This walk-through follows a small helical binder against the HTH tetR-type domain-containing protein from Lactobacillaceae.

Target sequence: MTTDLRVIKTRETIKRGFLACIDRQYFSKLTIAELTHEMQINKSTFYTYYEDKYDLRSKLIASALQSFSNSIDISYLKLTPSEIKNYEQKLPTALLPLFKQRATFMTLWSPKLESNVFEQMEKIFVEKFLAALATTPPAESNVHYQELQARLFAASAMQVIKWWFEISPTTPVTEVARIIAACLTSGTYVAFNSPTRHHNP

Starting binder, the first reference: SPPDPNETPPERERRERLEKIAQQLLFLIAFLQMQIGMVLAQGTGSPAARERLRALQEKLAEAQRVRAEVMAELS

Predicted structure:
């Protein structure tokens, strides 16, 4: 599939300009004139790509959510450990690629975007986790507890990621991964039942 | 740990690939440990529950071994 390189570069210019505007101003108060001035394009160029600022916001959010969904694709949980080791190119999940996009996500989480991107990311996480559980049948009596567990894990993992991006971006990705994995297996049990165990800052 | 400042581009690509694999195995290990906990909490009175526990424990042991190998390659 071939896409004109000029189109790709123009779309990236529009994305960066939009995010820069959101860093400074609420979405509802932005005009096309302000957006196109930031982007250094004329209005006719903008309208070639987007119907209006709402269309732009919608498409940028959809693209970011797709990128996030790809970063936390946990379909590899169905594979054997040997398969994971020998063919990682099919398994595009890693915290480091997500971290490289942190500035974009921090802007998208801002109240100034006037959207609910963080909540939508949590929902994607829940859906992925529940799909992974479905490949290992649960006991019949705890379907509702599996949903609760997925929600608690997703909330915890997303808060670790948000803390990592906003508060402690120097924390190594390996430590972040360990913290998130701990939320899955020993979060509430270890946190409440380990007399002196704390995650050291 | 920080990467070697004299790392070549092929060496960086290999290290990043191994780190991705190690991270994926970390999450698989955690996921298997959680599933084992769920099976144990529900009881292993049925042959089906015991077989499920055995299969999960077997996969967990393999995942831990493979991750240890990957981590050794990174050190």
């Amino acid at each position: 599939m071939t896409t004109d390189l000029r189109v790709i570069k123009t779309r990236e210019t529009i994305k960066r300009g939009f995010l820069a505007c959101i860093d400074r101003q609420y979405f509802s108060k932005l005009t096309i004139a302000e957006l196109t001035h930031e982007m250094q394009i004329n209005k006719s160029t903008f309208y070639t790509y987007y119907e209006d600022k709402y269309d732009l916001r919608s498409k940028l959010i959809a693209s970011a959510l797709q990128s996030f969904s790809n970063s936390i694709d946990i379909s590899y949980l169905k594979l054997t450990p040997s398969e994971i080791k020998n063919y990682e190119q099919k398994l595009p999940t890693a915290l480091l690629p997500l971290f490289k996009q942190r500035a974009t996500f921090m802007t998208l989480w801002s109240p100034k975007l006037e959207s609910n991107v963080f909540e939508q990311m949590e929902k994607i996480f829940v859906e992925k986790f529940l799909a992974a559980l479905a490949t290992t049948p649960p006991a019949e009596s705890n379907v509702h507890y599996q949903e609760l567990q997925a929600r608690l894990f997703a909330a915890s993992a997303m808060q670790v990621i948000k803390w990592w991006f906003e508060i402690s971006p120097t924390t190594p990705v390996t430590e972040v991964a360990r913290i998130i994995a701990a939320c899955l297996t020993s979060g509430t049990y270890v946190a409440f039942n380990s007399p002196t165990r704390h995650h050291n800052p | 740990s920080p990467p070697d400042p004299n790392e070549t581009p092929p060496e960086r690509e290999r290290r990043e690939r191994l780190e991705k694999i190690a991270q994926q195995l970390l999450f698989l290990i955690a996921f298997l440990q959680m599933q084992i906990g769920m099976v144990l909490a529900q009881g292993t009175g049925s042959p089906a529950a015991r077989e499920r526990l055995r299969a999960l424990q077997e996969k967990l042991a393999e995942a831990q071994r493979v991750r240890a190998e990957v981590m050794a390659e990174l050190s």

Every structure and every outcome here comes from a computer model; nothing has been tested at the bench.

## Candidate 1: K20->L

K20 sits on the binder's first helix, near the edge of the interface, where it makes only glancing contact with target residues E88, L91, P92 and T93. The change swaps a long, charged side chain for a compact, apolar one.

The complex between the target and the K20->L variant is predicted to bind more tightly than the reference. L20 still touches the target lightly, now at L91 and T93. An apolar side chain probably suits target L91 better than a charged one does. K20->L is carried forward into the new reference.

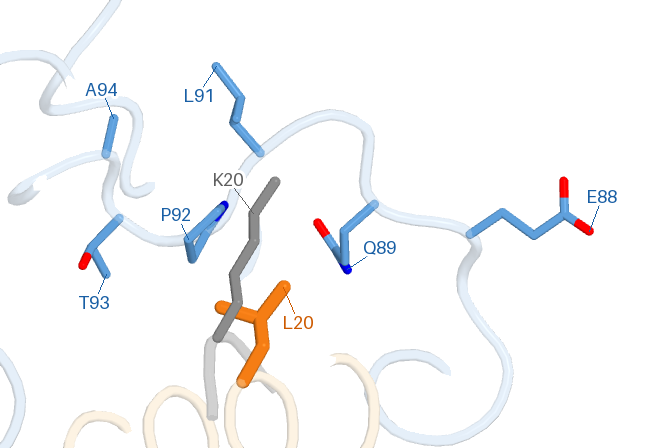
Close-up of K20->L, with the old side chain in gray, the new one in orange and target residues E88, Q89, L91, P92, T93 and A94 in blue. In every panel, a dashed line is a polar contact in that particular model; a bond that most other predictions lack is treated as absent in the text.

## Candidate 2: I21->L and L40->F

Both residues are on the binder's first helix. I21 lies against target K85, while L40 has no lasting contact with the target. The first change only moves a branch point; the second brings in an aromatic ring.

Predicted binding by the I21->L, L40->F variant trails that of the reference. L21 now reaches target I84 as well as K85, and F40 still touches nothing consistently. On the second helix, however, V70 and E73 both lose their contacts with target K85, and E73's was a salt bridge. Losing that charge pairing may outweigh the small gain at I84, though the two changes cannot be separated. The reference stays.

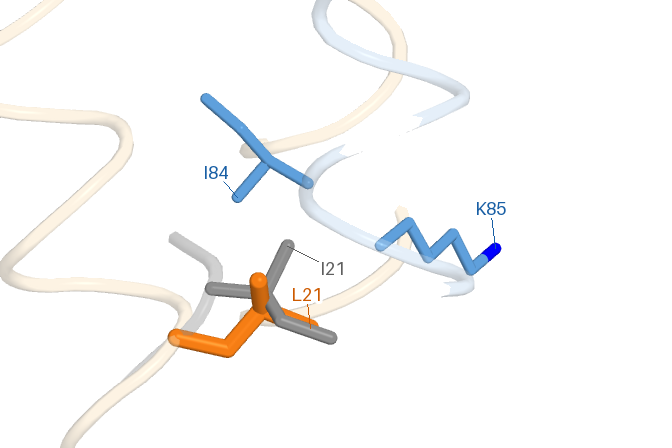
Close-up of I21->L beside target residues I84 and K85.

## Candidate 3: L28->E and F31->Y

These first-helix residues share an apolar patch. L28 rests against target L77 and P81, and F31 fits among target L77, F129, A132 and L133. One change introduces a negative charge, the other a hydroxyl group.

The L28->E, F31->Y variant of this binder is modelled as a far weaker binder than the reference. The model does not settle on a reliable placement, so there are no new contacts to read. A charge placed against target L77 and P81 is a likely problem, but the pair alone cannot show which change matters more. The reference stays.

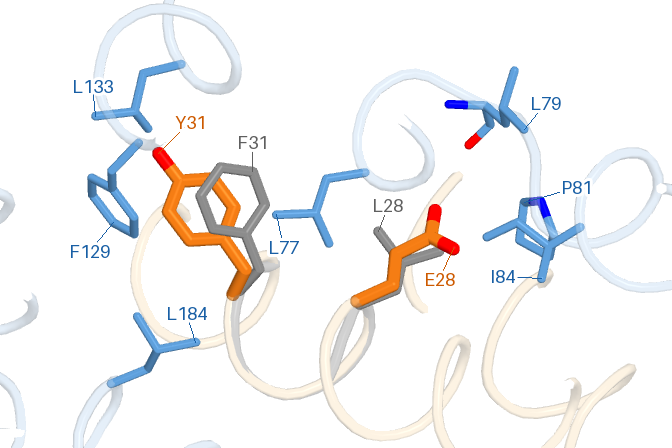
Close-up of F31->Y and L28->E, laid onto the earlier design's pose, with target residues L77, L79, P81, I84, F129, L133 and L184.

## Candidate 4: Q23->F and A30->H

Q23, on the first helix, hydrogen-bonds to target T93 and lies against target A177. A30, two turns further along, touches target A181 and L184. Both changes install larger, ring-bearing side chains.

In terms of binding the target, Q23->F with A30->H presumably makes the binder superior to the reference. F23 keeps A177 but gives up the hydrogen bond to T93. H30 touches target A181, A182, L184 and T185, and also hydrogen-bonds to T185. Histidine's mix of ring and polar groups plausibly suits this mixed surface, though F23 may contribute too. Both changes are carried forward.

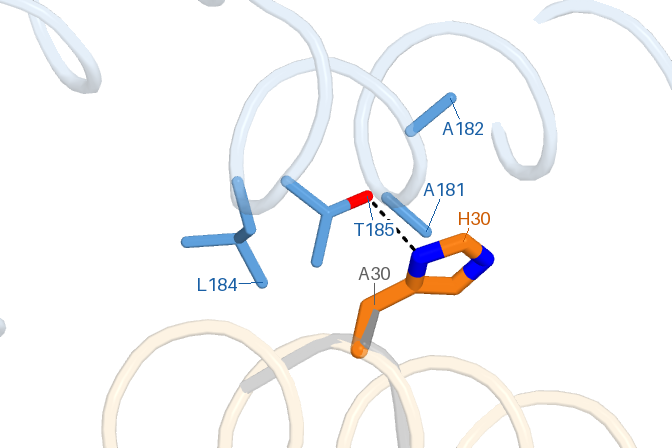
Close-up of A30->H with target residues A181, A182, L184 and T185.

## Candidate 5: Q35->M

Q35 is on the first helix, where it lies against target L133. The change replaces a polar side chain with an apolar one of similar length.

Here Q35->M is predicted to lower binding by a large margin. No dependable pose emerges, so the new contacts are unknown. The result is surprising, since methionine might be expected to suit a leucine neighbor, and the contacts do not explain it. The reference stays.

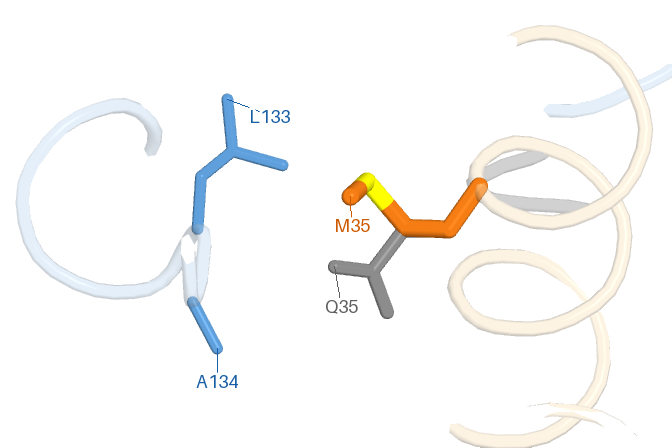
Close-up of Q35->M, laid onto the earlier design's pose, with target residues L133 and A134.

## Candidate 6: F31->Y

F31 returns, this time changed alone. In the reference it still sits among target L77, F129, A132 and L133, and the change adds just one hydroxyl group to its ring.

Per the model, binding after F31->Y, relative to the reference, moves downward. Y31 keeps L77, F129 and L133 but loses A132, and the neighboring Q35 lets go of L133. A polar hydroxyl is probably unwelcome in such an apolar pocket. The drop is smaller than when L28->E came along, which suggests that the glutamate adds to the harm. The reference stays.

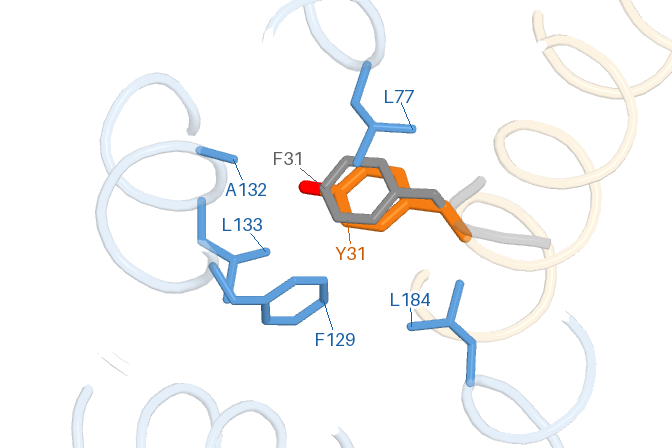
Close-up of F31->Y with target residues L77, F129, A132, L133 and L184.

## Candidate 7: V70->L

V70 is on the second helix, against target K85. Leucine is also apolar, but slightly larger.

The complex between the target and the V70->L variant is predicted to bind less tightly than the reference. L70 has no lasting contact with the target, E73 loses its salt bridge with target K85, and L20 lets go of target T93. The extra bulk may disturb the contacts around K85. The reference stays.

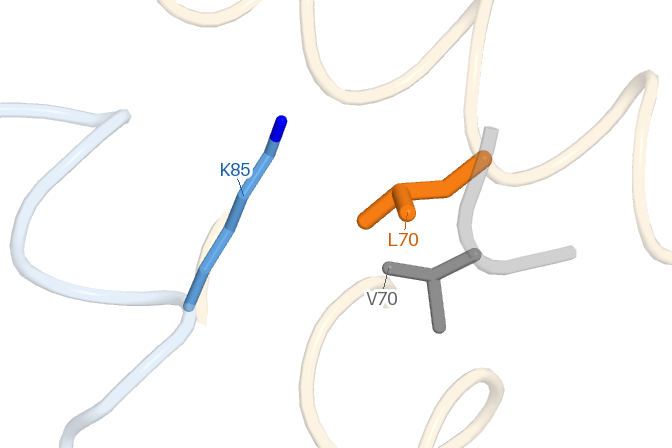
Close-up of V70->L beside target residue K85.

## Candidate 8: A63->Y and E73->D

Both residues are on the second helix. A63 sits against target P81, and E73 forms a salt bridge with target K85. The first change adds a large ring; the second keeps the negative charge on a shorter side chain.

Predicted binding by the A63->Y, E73->D variant trails far behind that of the reference. With no trustworthy pose, the fate of either contact is unknown. Tyrosine may simply be too big for the space alanine fills beside P81, but the shorter acid could also be involved. The reference stays.

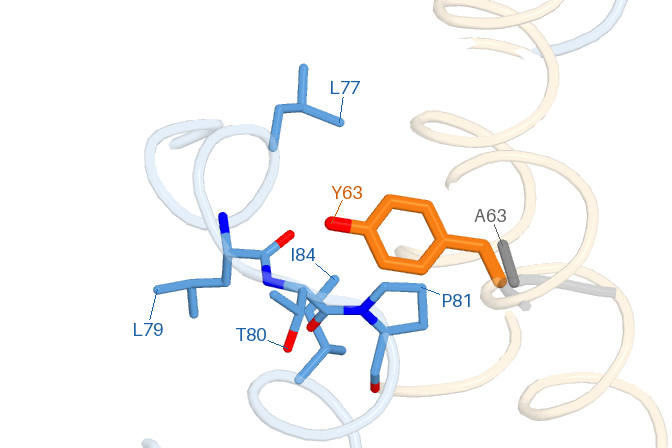
Close-up of A63->Y, laid onto the earlier design's pose, with target residues L77, L79, T80, P81 and I84.

## Candidate 9: L26->H and L28->F

On the first helix, L26 lies against target R178 and L28 against target L77. One change brings in a polar ring, the other a larger apolar one.

The L26->H, L28->F variant of this binder is modelled as a far weaker binder than the reference. F28 gains ground, touching target L77, P81 and I84, but H26 has only faint contact with R178 and A181. On the second helix, K59 loses its hydrogen bond to the backbone of target L79. The larger ring at 28 may displace K59, though this remains a guess. The reference stays.

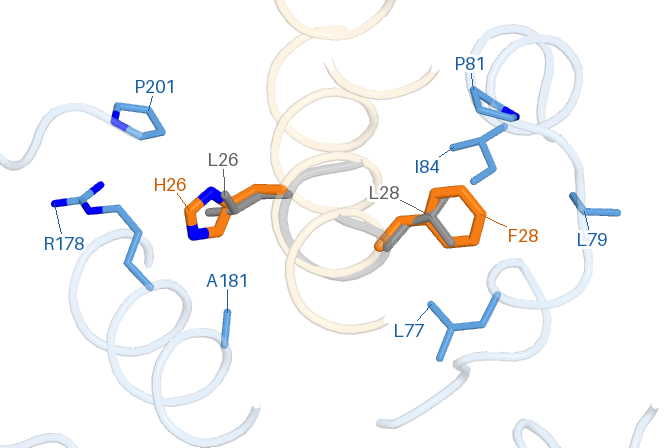
Close-up of L28->F and L26->H with target residues L77, L79, P81, I84, R178, A181 and P201.

## Candidate 10: L25->F and L28->V

L25, on the first helix, nestles against target P81 and I84, with L28 close by on target L77. Both changes stay apolar: one side chain grows, the other shrinks.

In terms of binding the target, L25->F with L28->V presumably makes the binder far inferior to the reference. The model offers no firm pose. Since greasiness is kept, size is the likelier issue, but which of the two changes is at fault stays open. The reference stays.

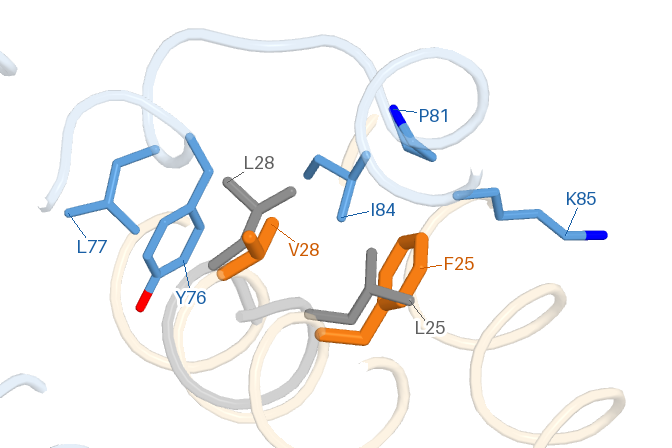
Close-up of L28->V and L25->F with target residues Y76, L77, P81, I84 and K85.

## Candidate 11: F27->W and M34->V

F27 is a central first-helix residue touching target L77, F153, A181 and L184. M34, further along, meets target F129 and L184. The changes enlarge one side chain and shorten the other.

Here F27->W with M34->V is predicted to lower binding sharply. W27 shifts to target I74, Y76, F153 and I180, giving up L77, A181 and L184. V34 keeps L184 but loses F129, and Q35 loses L133. The shorter valine probably cannot cover what methionine did, while the larger tryptophan settles among different neighbors. The reference stays.

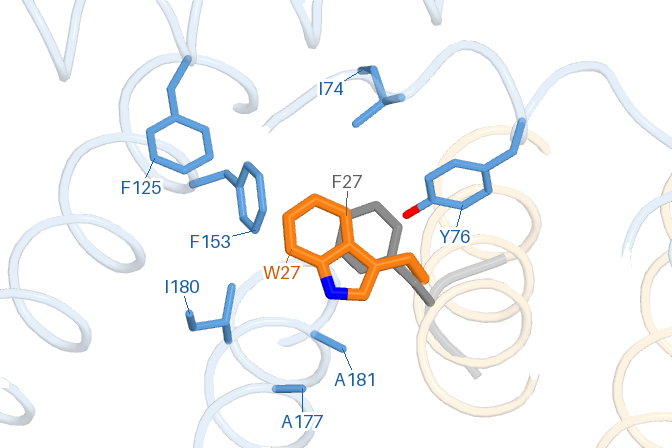
Close-up of F27->W with target residues I74, Y76, F125, F153, A177, I180 and A181.

## Candidate 12: H30->K and F31->W

H30 touches target A181, A182, L184 and T185, with a hydrogen bond to T185. Its neighbor F31 sits among target L77, F129, A132 and L133. The changes put a flexible positive charge at 30 and a bigger ring at 31.

Per the model, binding after H30->K with F31->W, relative to the reference, moves neither up nor down. K30 keeps only A181 and L184, losing the hydrogen bond, and L20 loses target T93. W31 holds all of F31's contacts and adds L184. Gains at 31 may offset losses at 30. The reference stays, with H30 and F31.

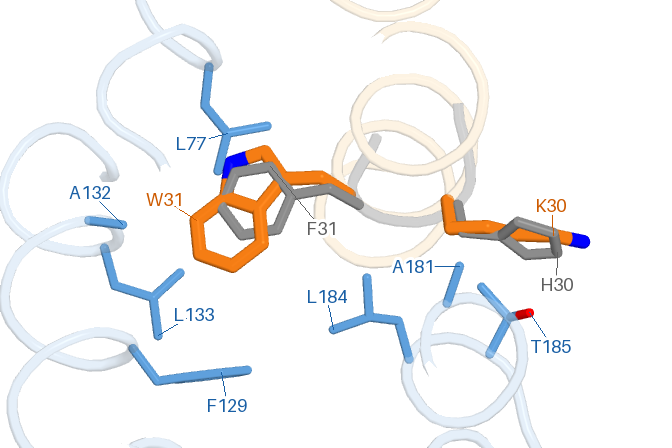
Close-up of F31->W and H30->K with target residues L77, F129, A132, L133, A181, L184 and T185.

## Candidate 13: E62->S and V66->F

On the second helix, E62 lies against target P81 and hydrogen-bonds to target S82. V66, one turn on, touches P81 and K85. The changes trim the first side chain and enlarge the second.

The complex between the target and the E62->S, V66->F variant is predicted to bind far less tightly than the reference. No reliable pose is available. Serine is probably too short to replace glutamate's contacts, and phenylalanine may crowd P81; the two effects cannot be told apart. The reference stays.

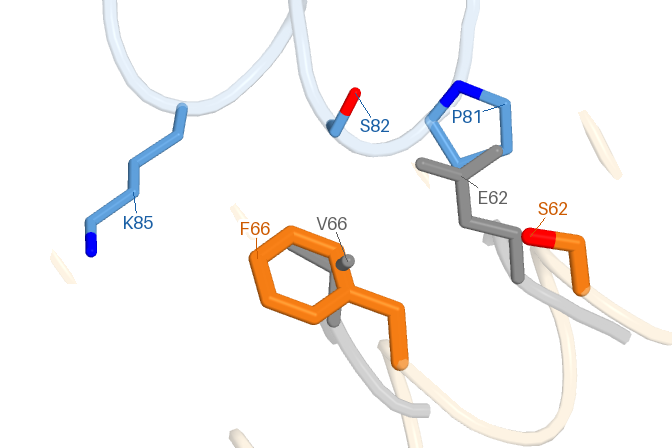
Close-up of V66->F and E62->S with target residues P81, S82 and K85.

## Candidate 14: F27->Y and E69->Y

F27 again touches target L77, F153, A181 and L184. E69, on the second helix, forms a salt bridge with target K85. Both positions become tyrosine.

Predicted binding by the F27->Y, E69->Y variant trails that of the reference by a wide margin. The pose is too uncertain to read. Removing E69's negative charge rules out its salt bridge with K85, a plausible cost, while the hydroxyl at 27 may add its own. The reference stays.

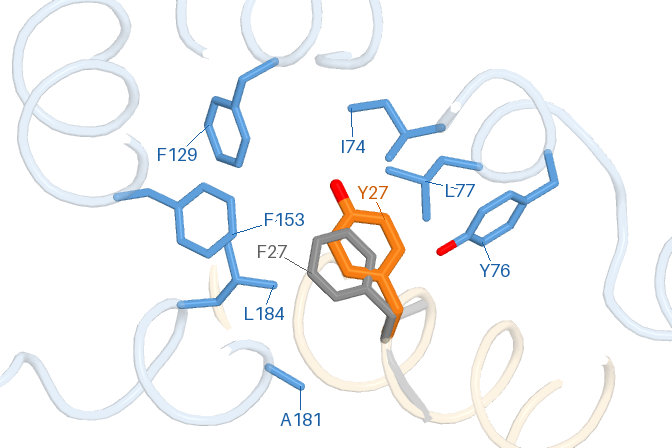
Close-up of F27->Y, laid onto the earlier design's pose, with target residues I74, Y76, L77, F129, F153, A181 and L184.

## Candidate 15: I21->K and L26->E

These first-helix residues each face a positively charged target residue: I21 meets K85, and L26 meets R178. The changes place a positive charge at 21 and a negative one at 26.

The I21->K, L26->E variant of this binder is modelled as a far weaker binder than the reference. No pose can be trusted. K21 would probably repel target K85; E26 might have been expected to attract R178, yet any such benefit does not rescue the pair. The reference stays.

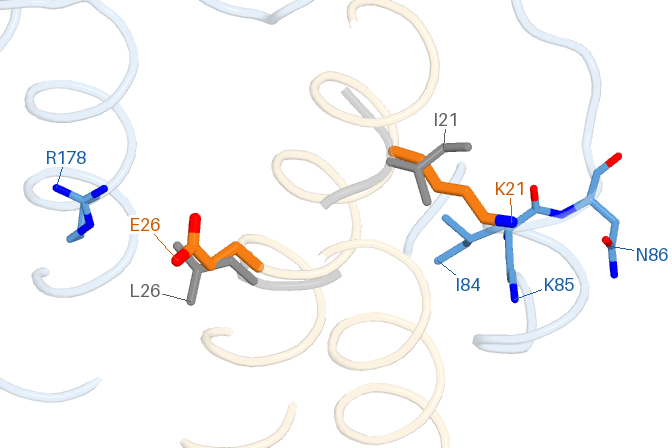
Close-up of L26->E and I21->K, laid onto the earlier design's pose, with target residues I84, K85, N86 and R178.

## Candidate 16: L26->Y and E62->R

L26 rests against target R178, while E62 on the second helix touches target P81 and hydrogen-bonds to S82. The changes bring a large polar ring to 26 and reverse the charge at 62.

In terms of binding the target, L26->Y with E62->R presumably makes the binder far inferior to the reference. Once more the model gives no firm placement. An arginine at 62 may be repelled by nearby target K85, but Y26 could be equally to blame. The reference stays.

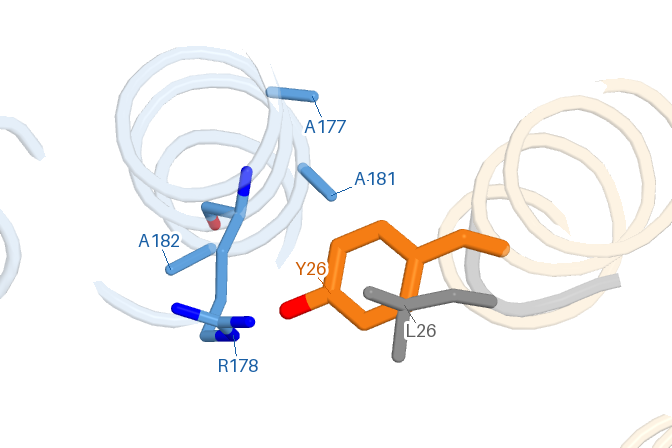
Close-up of L26->Y, laid onto the earlier design's pose, with target residues A177, R178, A181 and A182.

## Candidate 17: Q24->M and R65->E

Q24, on the first helix, lies against target Y76. R65, on the second, has no lasting contact with the target. One change turns a polar side chain apolar; the other reverses a charge.

Here Q24->M with R65->E is predicted to raise binding. M24 touches target Y76, I84, L91 and P92, and nearby R17 now reaches L91, although L20 loses T93. E65 still has no steady contact. Methionine's apolar side chain probably suits this largely apolar patch, but a contribution from E65 cannot be excluded. Both changes are carried forward.

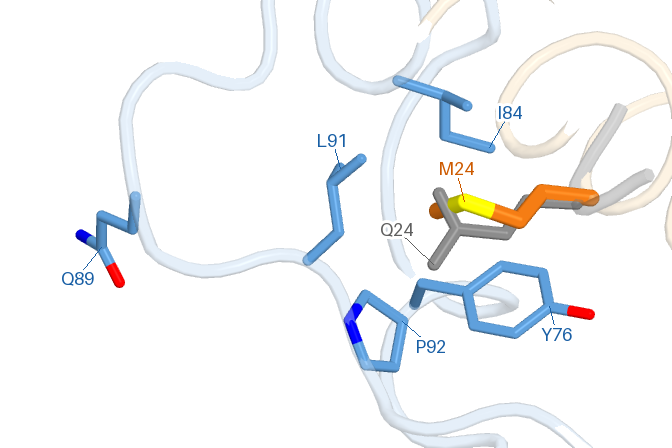
Close-up of Q24->M with target residues Y76, I84, Q89, L91 and P92.

## The best design and what the target wants

The best design overall is this last reference, carrying K20->L, Q23->F, Q24->M, A30->H and R65->E. It is predicted to bind far better than the starting binder.

Final binder: SPPDPNETPPERERRERLELIAFMLLFLIHFLQMQIGMVLAQGTGSPAARERLRALQEKLAEAQEVRAEVMAELS

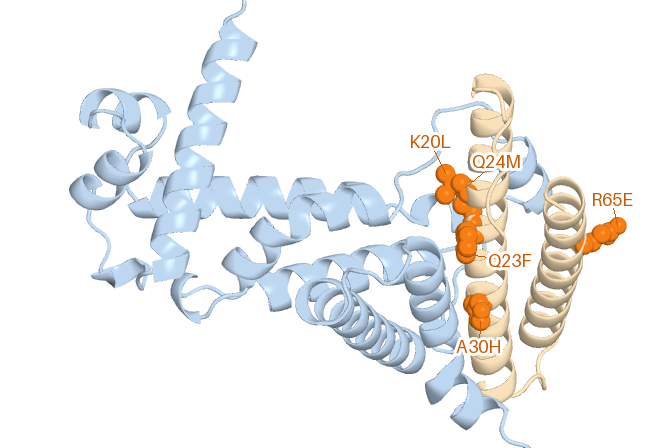
The whole final complex, with the target in pale blue, the binder in pale orange and the side chains that differ from the start as orange spheres.

The predictions favor a first helix that is mostly apolar where it meets the target. L20 and M24 suit the patch around target L91. L25, F27, L28 and M34 are best left alone: every variant tried there fares far worse, though always in pairs. Position 31 wants an aromatic ring without a hydroxyl; tryptophan appears tolerable there. L26 also resists change, as histidine, glutamate and tyrosine all accompany large losses, again in pairs. H30 can combine packing with a hydrogen bond to target T185, but lysine may serve too. Q35 is best kept, for reasons the contacts leave unclear.

On the second helix, the predictions favor small side chains at A63, V66 and V70, beside target P81 and K85, and acids at E69 and E73 to pair with K85. E62 also seems worth keeping. What to avoid, most of all, is a charge at position 28, a positive charge near K85, and extra bulk beside P81, with the caution that several of these lessons rest on changes made together.